# Substitutions in a nanobody against a Streptomyces monooxygenase

The target is antibiotic biosynthesis monooxygenase from Streptomyces.

Target sequence: MSGDEHDEPVLTLMWEARAGEGRGDDLLAWARPRAAALRSGRTAPLRTELFRAPPDRVLCLTWWRAEEGAELPELPEPPAELSGRAVHRWRFASVEVWDGDSPAGG

Starting nanobody, numbered sequentially along the chain: QVQLVESGGGLVQAGGSLRLSCAASGITSSINMMAWYRQDPGKQRALVARIYSGGSTYYDDSVKGRFTISRDNAKNTVHLQMNSLKPEDTAVYYCNAFSLSTQKDYWGQGTQVTVSS

Predicted starting complex, target first:
């Protein structure tokens, strides 16, 4: 069996949180081990990336080989003392991927 | 273009060992994850072991402590060391590689492992 048109879709899950004022580094420290732990399960992401944006935002993106609507592991809400608001969560179907350019002819 | 070629299967007595190897060629993008799956007659493929490019691994409960997955990123090869084999390990084993940049799974043709009692 070769990979082709029957590939299971790829979902991207967005987890975006904002800490209370000045607590962005604490939120990141809280999130990091939890994002890393997503890779330990039977169902695990193809990729996890963790980002920050000053002053107080943390973004975790995960990519999954899964049908739309599948139950997938997600990061929880942060503790109330770290959180500035409810986490923004969205699921996206990955539609197209472009890599950076290849070197001109070889 | 992309080819995954498994080797190392065969017939072995219970308690014995086999080492499966899979070489990937023709891949122009990075491979995020490589894995071994098994397929029993009439069933869907089941994950046996998985390894990320950064080295993190996962094993199905039935093989923990007996099987070890490893990969060589420079050569795009993955191996499955299968120790203490049992008759229930008998199956066709498939190499799998996934590239996030192309969003494609690549599969080998499979290699038969047969464990006799």
């Amino acid at each position: 069996m070769s990979g082709d048109e029957h590939d299971e879709p790829v979902l991207t899950l967005m987890w975006e949180a904002r800490a209370g004022e000045g607590r962005g580094d604490d939120l990141l420290a809280w999130a990091r081990p939890r994002a890393a732990a997503l890779r330990s399960g039977r169902t695990a992401p193809l990729r996890t990336e963790l980002f920050r944006a000053p002053p107080d935002r943390v973004l975790c993106l995960t990519w999954w080989r899964a049908e739309e609507g599948a139950e997938l592991p997600e990061l929880p809400e942060p503790p109330a003392e770290l959180s500035g608001r409810a986490v923004h969560r969205w699921r996206f179907a990955s539609v197209e991927v472009w890599d950076g350019d290849s070197p001109a002819g070889g | 273009q992309v080819q995954l070629v498994e080797s190392g299967g065969g017939l072995v007595q219970a308690g014995g060992s086999l080492r499966l190897s899979c070489a990937a060629s023709g891949i122009t993008s990075s491979i995020n994850m490589m894995a071994w799956y098994r397929q029993d007659p009439g069933k869907q493929r089941a994950l046996v072991a998985r390894i990320y490019s950064g080295g993190s691994t996962y094993y199905d409960d039935s093989v923990k402590g007996r099987f070890t997955i490893s990969r060589d990123n420079a050569k795009n090869t993955v191996h499955l060391q299968m120790n203490s084999l049992k008759p229930e390990d008998t199956a066709v084993y498939y190499c799998n590689a996934f590239s996030l940049s192309t969003q494609k799974d690549y599969w080998g043709q499979g290699t038969q492992v047969t464990v006799s009692s």

All structures and binding effects described here come from computer prediction rather than laboratory measurement.

## N32D

Problem: Would N32D, in the binder's CDR1, hurt its predicted grip on the target?

Solution: No, binding should hold steady. The substitution turns a neutral amide into a negative carboxylate, but neither version has a reliable pose from which to read contacts. The starting design remains the parent, the best design so far and the basis for the next variant.

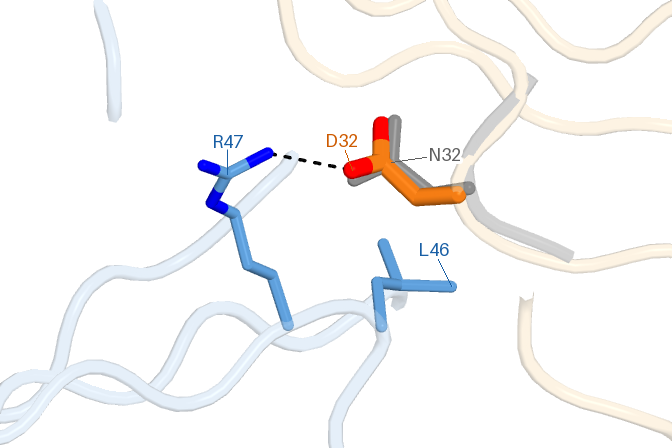
N32D near target L46 and R47, with the old side chain gray, the new one orange and target residues blue. Dashes in these pictures mark polar contacts in a single prediction; the description keeps to bonds found in a majority of the models.

## Y58V

Problem: Does Y58V, in CDR2, improve predicted binding?

Solution: No, it is roughly neutral. The parent's tyrosine has no dependable placement, and the smaller valine only grazes target R42. The parent keeps Y58.

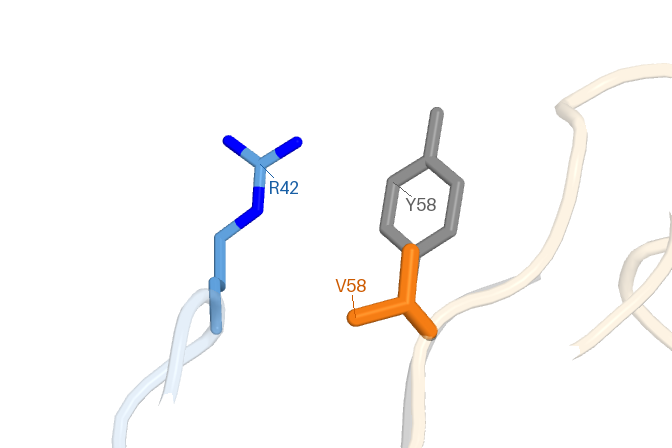
Y58V near target R42, with the old binder laid onto the new pose.

## L100F

Problem: Does L100F, in CDR3, bring about stronger predicted binding than the parent's?

Solution: No, predicted binding weakens, so leucine stays. Phenylalanine is also hydrophobic, though larger and flatter. With both poses uncertain, contacts cannot explain the loss.

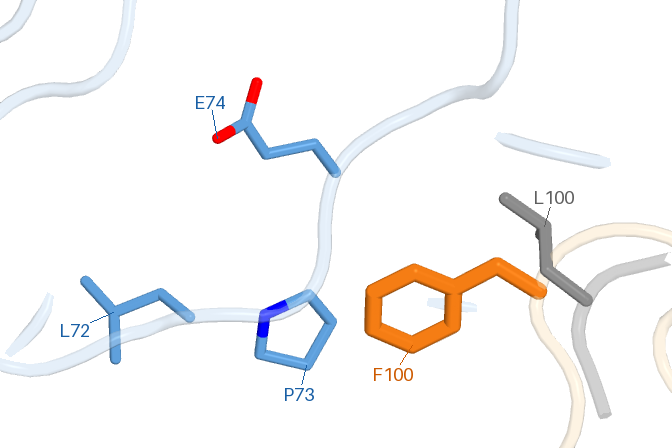
L100F near target L72, P73 and E74, with the old binder laid onto the new pose.

## Y52D

Problem: If we swap in Y52D, in CDR2, does the binder hold the target any differently?

Solution: Yes, it is predicted to lose hold and is set aside. Replacing an aromatic ring with a short acid may remove useful packing surface, though neither pose is trustworthy enough to show this.

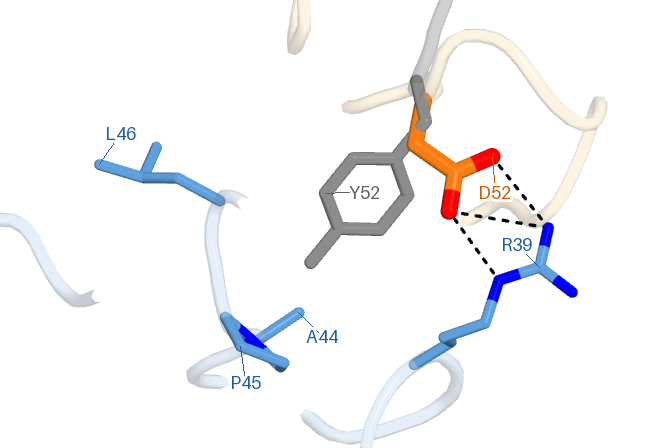
Y52D near target R39, A44, P45 and L46.

## L100Y

Problem: Which direction does predicted binding move with L100Y, in CDR3?

Solution: Nowhere; it stays about flat, and the parent is unchanged. Tyrosine differs from phenylalanine by just a hydroxyl, but the pose remains unresolved and gives no reason for their different outcomes.

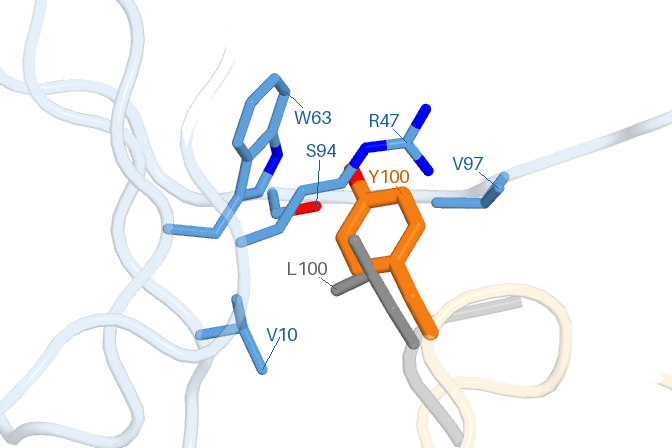
L100Y near target V10, R47, W63, S94 and V97.

## R50W

Problem: Would R50W, in CDR2, hurt the binder's predicted grip?

Solution: Yes, it should weaken binding, so arginine stays. Tryptophan removes a positive charge and several hydrogen-bond donors, but without a settled pose their partners are unknown.

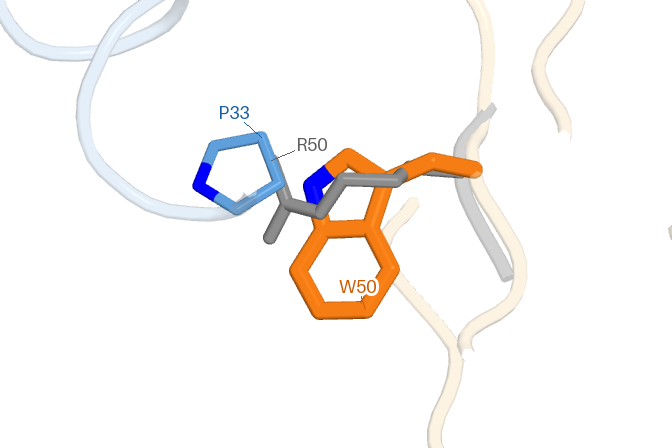
R50W near target P33, with the old binder laid onto the new pose.

## S101W

Problem: Does S101W, in CDR3, improve predicted binding?

Solution: No, it makes predicted binding worse and is dropped. A bulky ring replaces a small hydroxyl side chain, and the binder still finds no convincing placement, leaving the cause open.

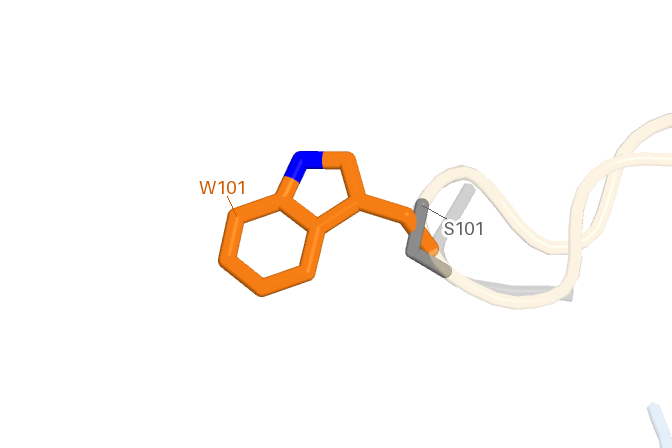
S101W, with the old binder laid onto the new pose and no target residue close enough to draw.

## R50N

Problem: Does R50N, in CDR2, bring about stronger predicted binding than the parent's?

Solution: No, predicted binding weakens, and the parent stands. The poses are again unreliable. Since both a large aromatic and a small amide fare worse here, arginine's charge or flexible reach may matter.

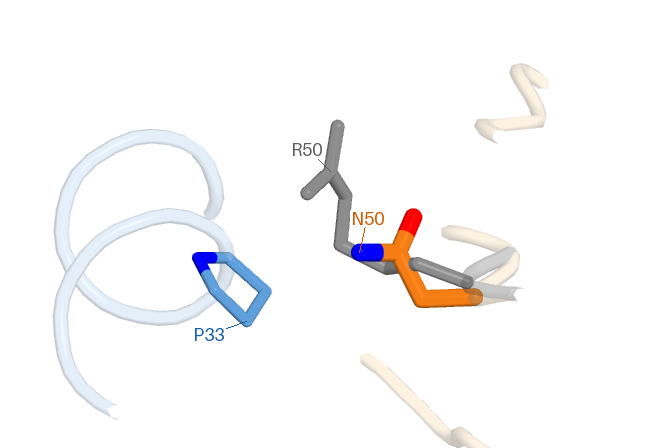
R50N near target P33, with the old binder laid onto the new pose.

## Q103R

Problem: If we swap in Q103R, in CDR3, does the binder hold the target any differently?

Solution: Yes, it is predicted to hold on better. Where glutamine had no reliable placement, arginine sits in a defined interface. It lies against target V10, S94, V95 and V97 and hydrogen-bonds to the backbone of S94 and V95, while its own backbone bonds to that of target E8.

Arginine plausibly suits this spot because its long stem can pack against valines while its tip donates hydrogen bonds to backbone carbonyls. Q103R becomes the parent.

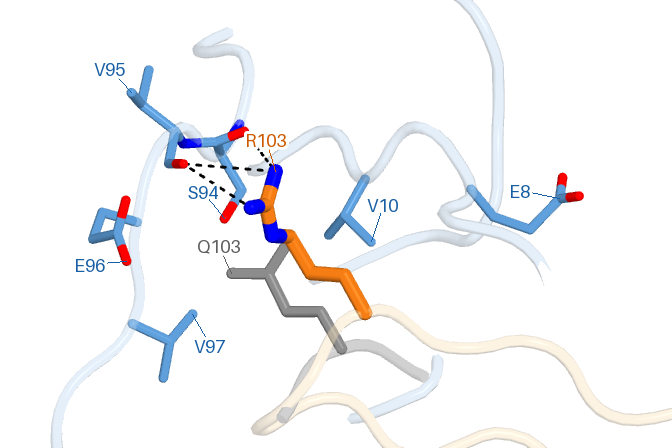
Q103R near target E8, V10, S94, V95, E96 and V97.

## M33E

Problem: Which direction does predicted binding move with M33E, in CDR1?

Solution: Downward, so methionine stays. M33 rests against target L46. Glutamate keeps that contact and adds a salt bridge to target R65, but the pose shifts. Binder N32 and Y52 pick up contacts, while binder R50 loses its hydrogen bonds to the backbone of target R39, G41 and R42.

The new salt bridge apparently cannot repay that loss. Placing a charge beside a hydrophobic leucine may carry a cost as well.

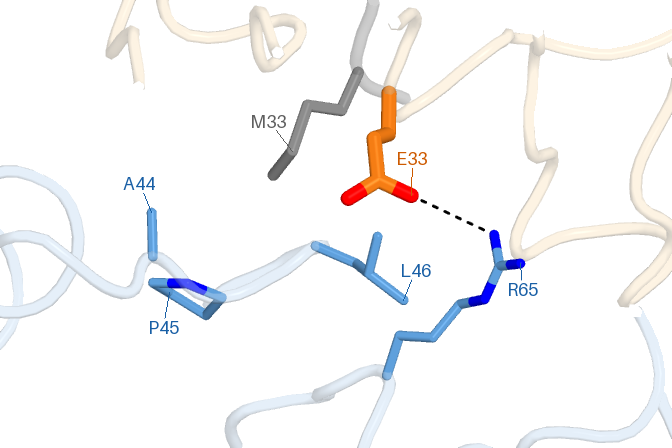
M33E near target A44, P45, L46 and R65.

## F98N

Problem: Would F98N, in CDR3, hurt the binder's predicted grip?

Solution: No, it should improve it by a large margin. Phenylalanine packs against target E8, V10, L46 and R65. Asparagine keeps only the packing on L46 and forms a hydrogen bond to R65.

Its neighbors adjust too. Binder L100 reaches target L46, and the backbones of binder R103 and K104 bond to target R65. In exchange, binder N96 releases R65, and R103 gives up its contacts with target E8 and V10. A smaller, polar side chain seems to let CDR3 settle around R65. The parent is now Q103R/F98N.

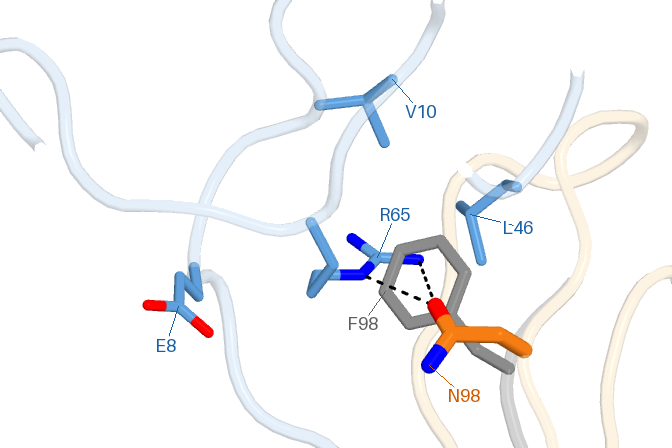
F98N near target E8, V10, L46 and R65.

## D105E

Problem: Does D105E, in CDR3, improve predicted binding?

Solution: Yes, predicted binding improves. Both acids pack against target R65, and the longer glutamate also comes close to target E8, a like charge that would normally be unfavorable. The extra methylene may allow a more comfortable fit, but the contacts do not explain the gain. The parent becomes Q103R/F98N/D105E.

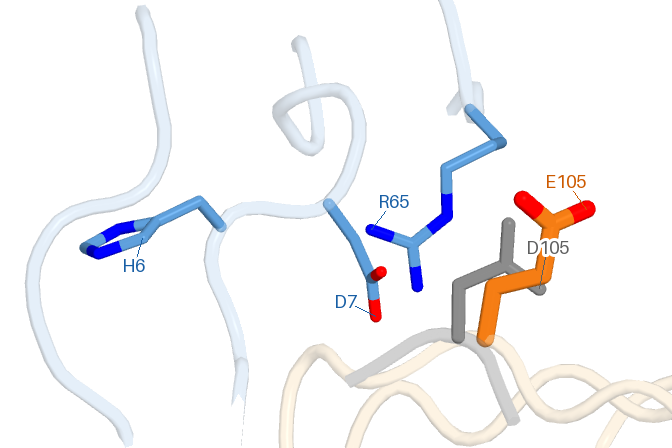
D105E near target H6, D7 and R65.

## S56G

Problem: Does S56G, in CDR2, bring about stronger predicted binding than the parent's?

Solution: No, predicted binding roughly matches the parent's. Serine only brushes target R39, and glycine makes no lasting contact. Elsewhere, binder W107 meets target H6, while binder R50 loses its bond to the backbone of target R42. The serine appears to contribute little, but with nothing gained overall, it stays.

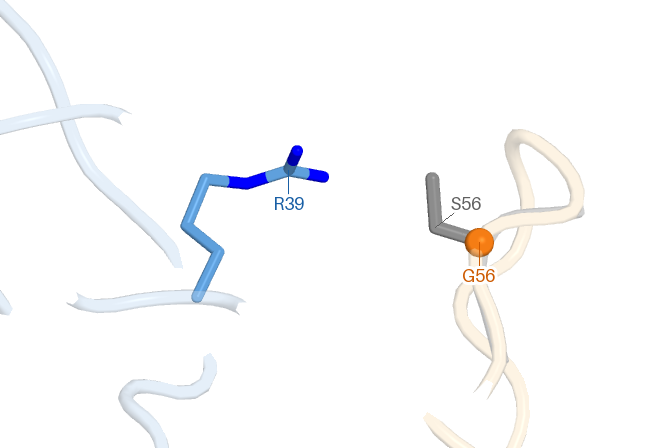
S56G near target R39.

## N32W

Problem: If we swap in N32W, in CDR1, does the binder hold the target any differently?

Solution: Yes, it is predicted to lose hold and is not kept. Asparagine makes only glancing contact with target L46 and R47, whereas tryptophan packs against R47. Binder S56 gains a hydrogen bond to target R39, but binder E105 moves away from target R65 and E8. The added bulk may disturb how the rest of the binder sits.

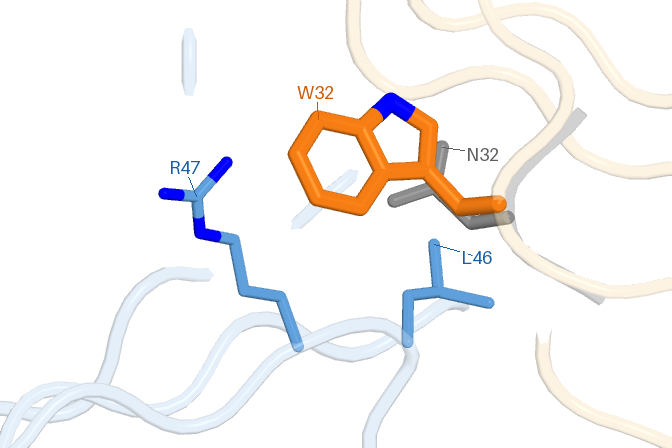
N32W near target L46 and R47.

## N32R

Problem: Which direction does predicted binding move with N32R, in CDR1?

Solution: Downward, leaving the parent as it is. In place of asparagine's light touch, arginine presses on target R47, bringing two positive charges together. Binder R103 regains target V10, but binder L100 loses target V10 and L46, and binder S101 loses its hydrogen bond to target D99.

Repulsion may contribute, although uncharged tryptophan also fares worse. Since the similarly sized aspartate made little difference in the starting design, size is a plausible common cause.

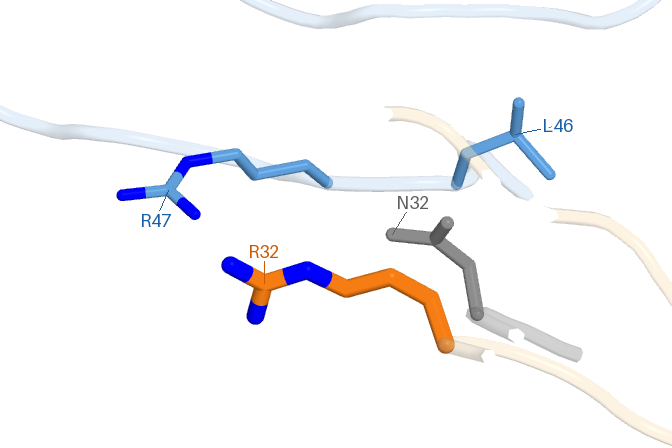
N32R near target L46 and R47.

## N98S

Problem: Would N98S, in CDR3, hurt the binder's predicted grip?

Solution: Yes, it should weaken binding, so asparagine stays. Serine still touches target L46 but lacks the hydrogen bond to target R65. Binder L100 also slips off target V10, while binder W107 gains contact with target H6. Asparagine thus outperforms both phenylalanine and serine, probably because it is compact yet long enough to bond to R65.

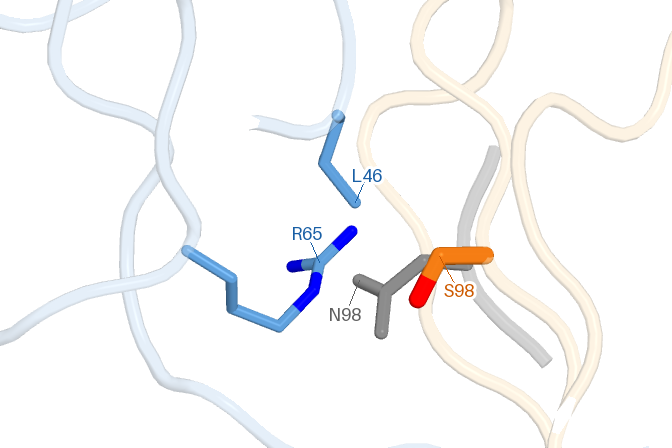
N98S near target L46 and R65.

## L100Y

Problem: Does L100Y, in CDR3, improve predicted binding when made in the current parent?

Solution: No, it makes predicted binding worse and is dropped. Leucine nestles among target V10, L46, R47 and W63. Tyrosine keeps R47 and W63 but trades V10 and L46 for target V97. Binder S56, Y58 and R103 gain polar contacts with target R39, R42 and E96, respectively, yet binder Y52 loses target L46 and binder S101 loses target D99.

A branched aliphatic side chain seems to fit this largely hydrophobic patch better than a ring. The same substitution was neutral in the starting design, perhaps because there was no settled fit to disturb.

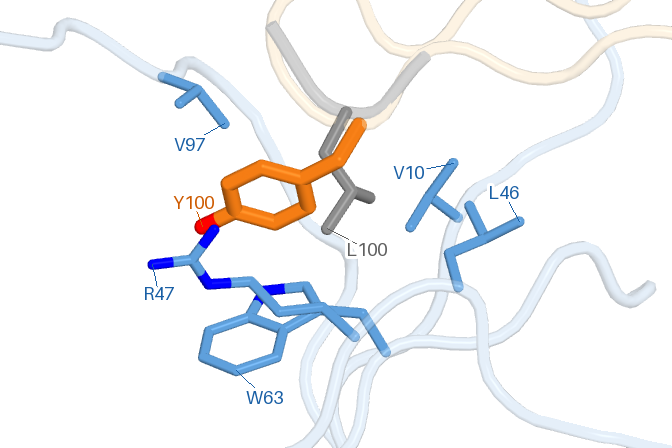
L100Y near target V10, L46, R47, W63 and V97.

## Y52N

Problem: Does Y52N, in CDR2, bring about stronger predicted binding than the parent's?

Solution: No, predicted binding weakens, so tyrosine stays. Y52 packs against target R39 and L46 and hydrogen-bonds to the backbone of target P45. Asparagine merely skims R39, and new packing of binder N32 on target L46 does not compensate. Together with Y52D, this suggests that short polar side chains lack the reach and surface needed here.

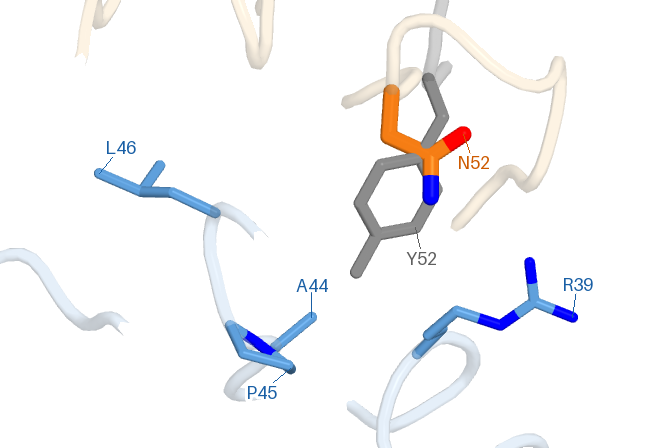
Y52N near target R39, A44, P45 and L46.

## S56E

Problem: If we swap in S56E, in CDR2, does the binder hold the target any differently?

Solution: Not really; predicted binding is about the same, and the parent is retained. Glutamate turns serine's faint contact with target R39 into packing and a salt bridge. Water may compete with that pairing enough to cancel its benefit. With glycine also neutral, the position appears tolerant.

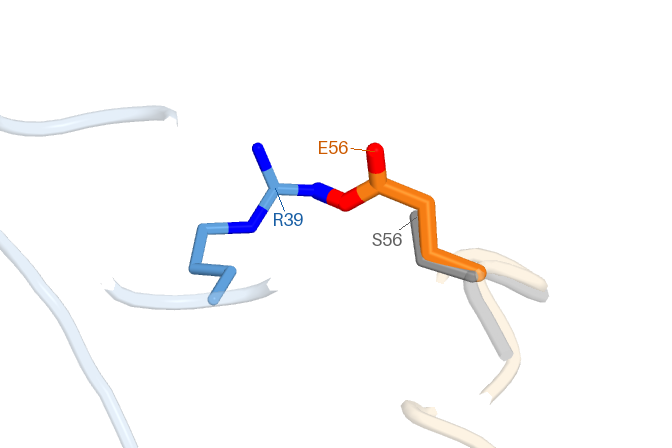
S56E near target R39.

## What the predictions favor

The best design overall is Q103R/F98N/D105E, with a confidently modelled interface and far better predicted binding than the start.

Final sequence: QVQLVESGGGLVQAGGSLRLSCAASGITSSINMMAWYRQDPGKQRALVARIYSGGSTYYDDSVKGRFTISRDNAKNTVHLQMNSLKPEDTAVYYCNANSLSTRKEYWGQGTQVTVSS

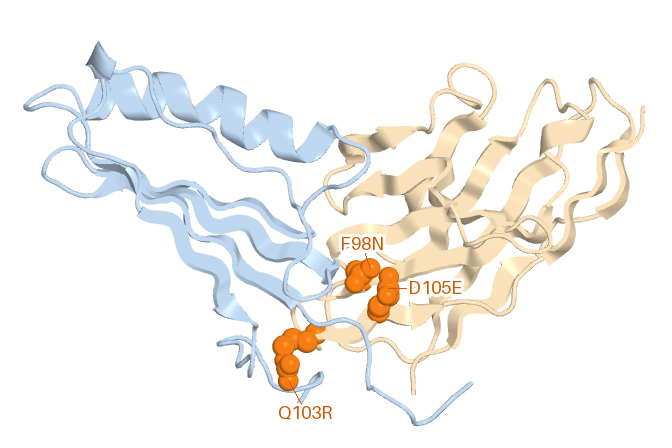
The final complex, with the target pale blue, the binder pale orange and the side chains that differ from the start as orange spheres.

In CDR3, the predictions favor a compact amide at 98 to bond to target R65, leucine at 100 for the patch around target V10, L46 and W63, and arginine at 103 to reach the backbone of target S94 and V95. Glutamate is preferred to aspartate at 105, for unclear reasons. Binder S101 bonds to target D99, and binder K104 forms a salt bridge with target E5.

Elsewhere, they favor hydrophobic M33 and aromatic Y52 on the binder against target L46, and binder R50 donating hydrogen bonds to the backbone of target R39, G41 and R42. Binder Y58 and framework D60 also engage target R42, by packing and a salt bridge respectively, while binder position 56 allows some freedom.

The predictions argue against bulk at binder positions 32 and 101, rings at 98 and 100, an acid at 33, replacing R50, and shortening the side chains at 52 or 98. They do not reward added contacts that come at the expense of the packing around target L46 or the hydrogen bonds to the target's backbone.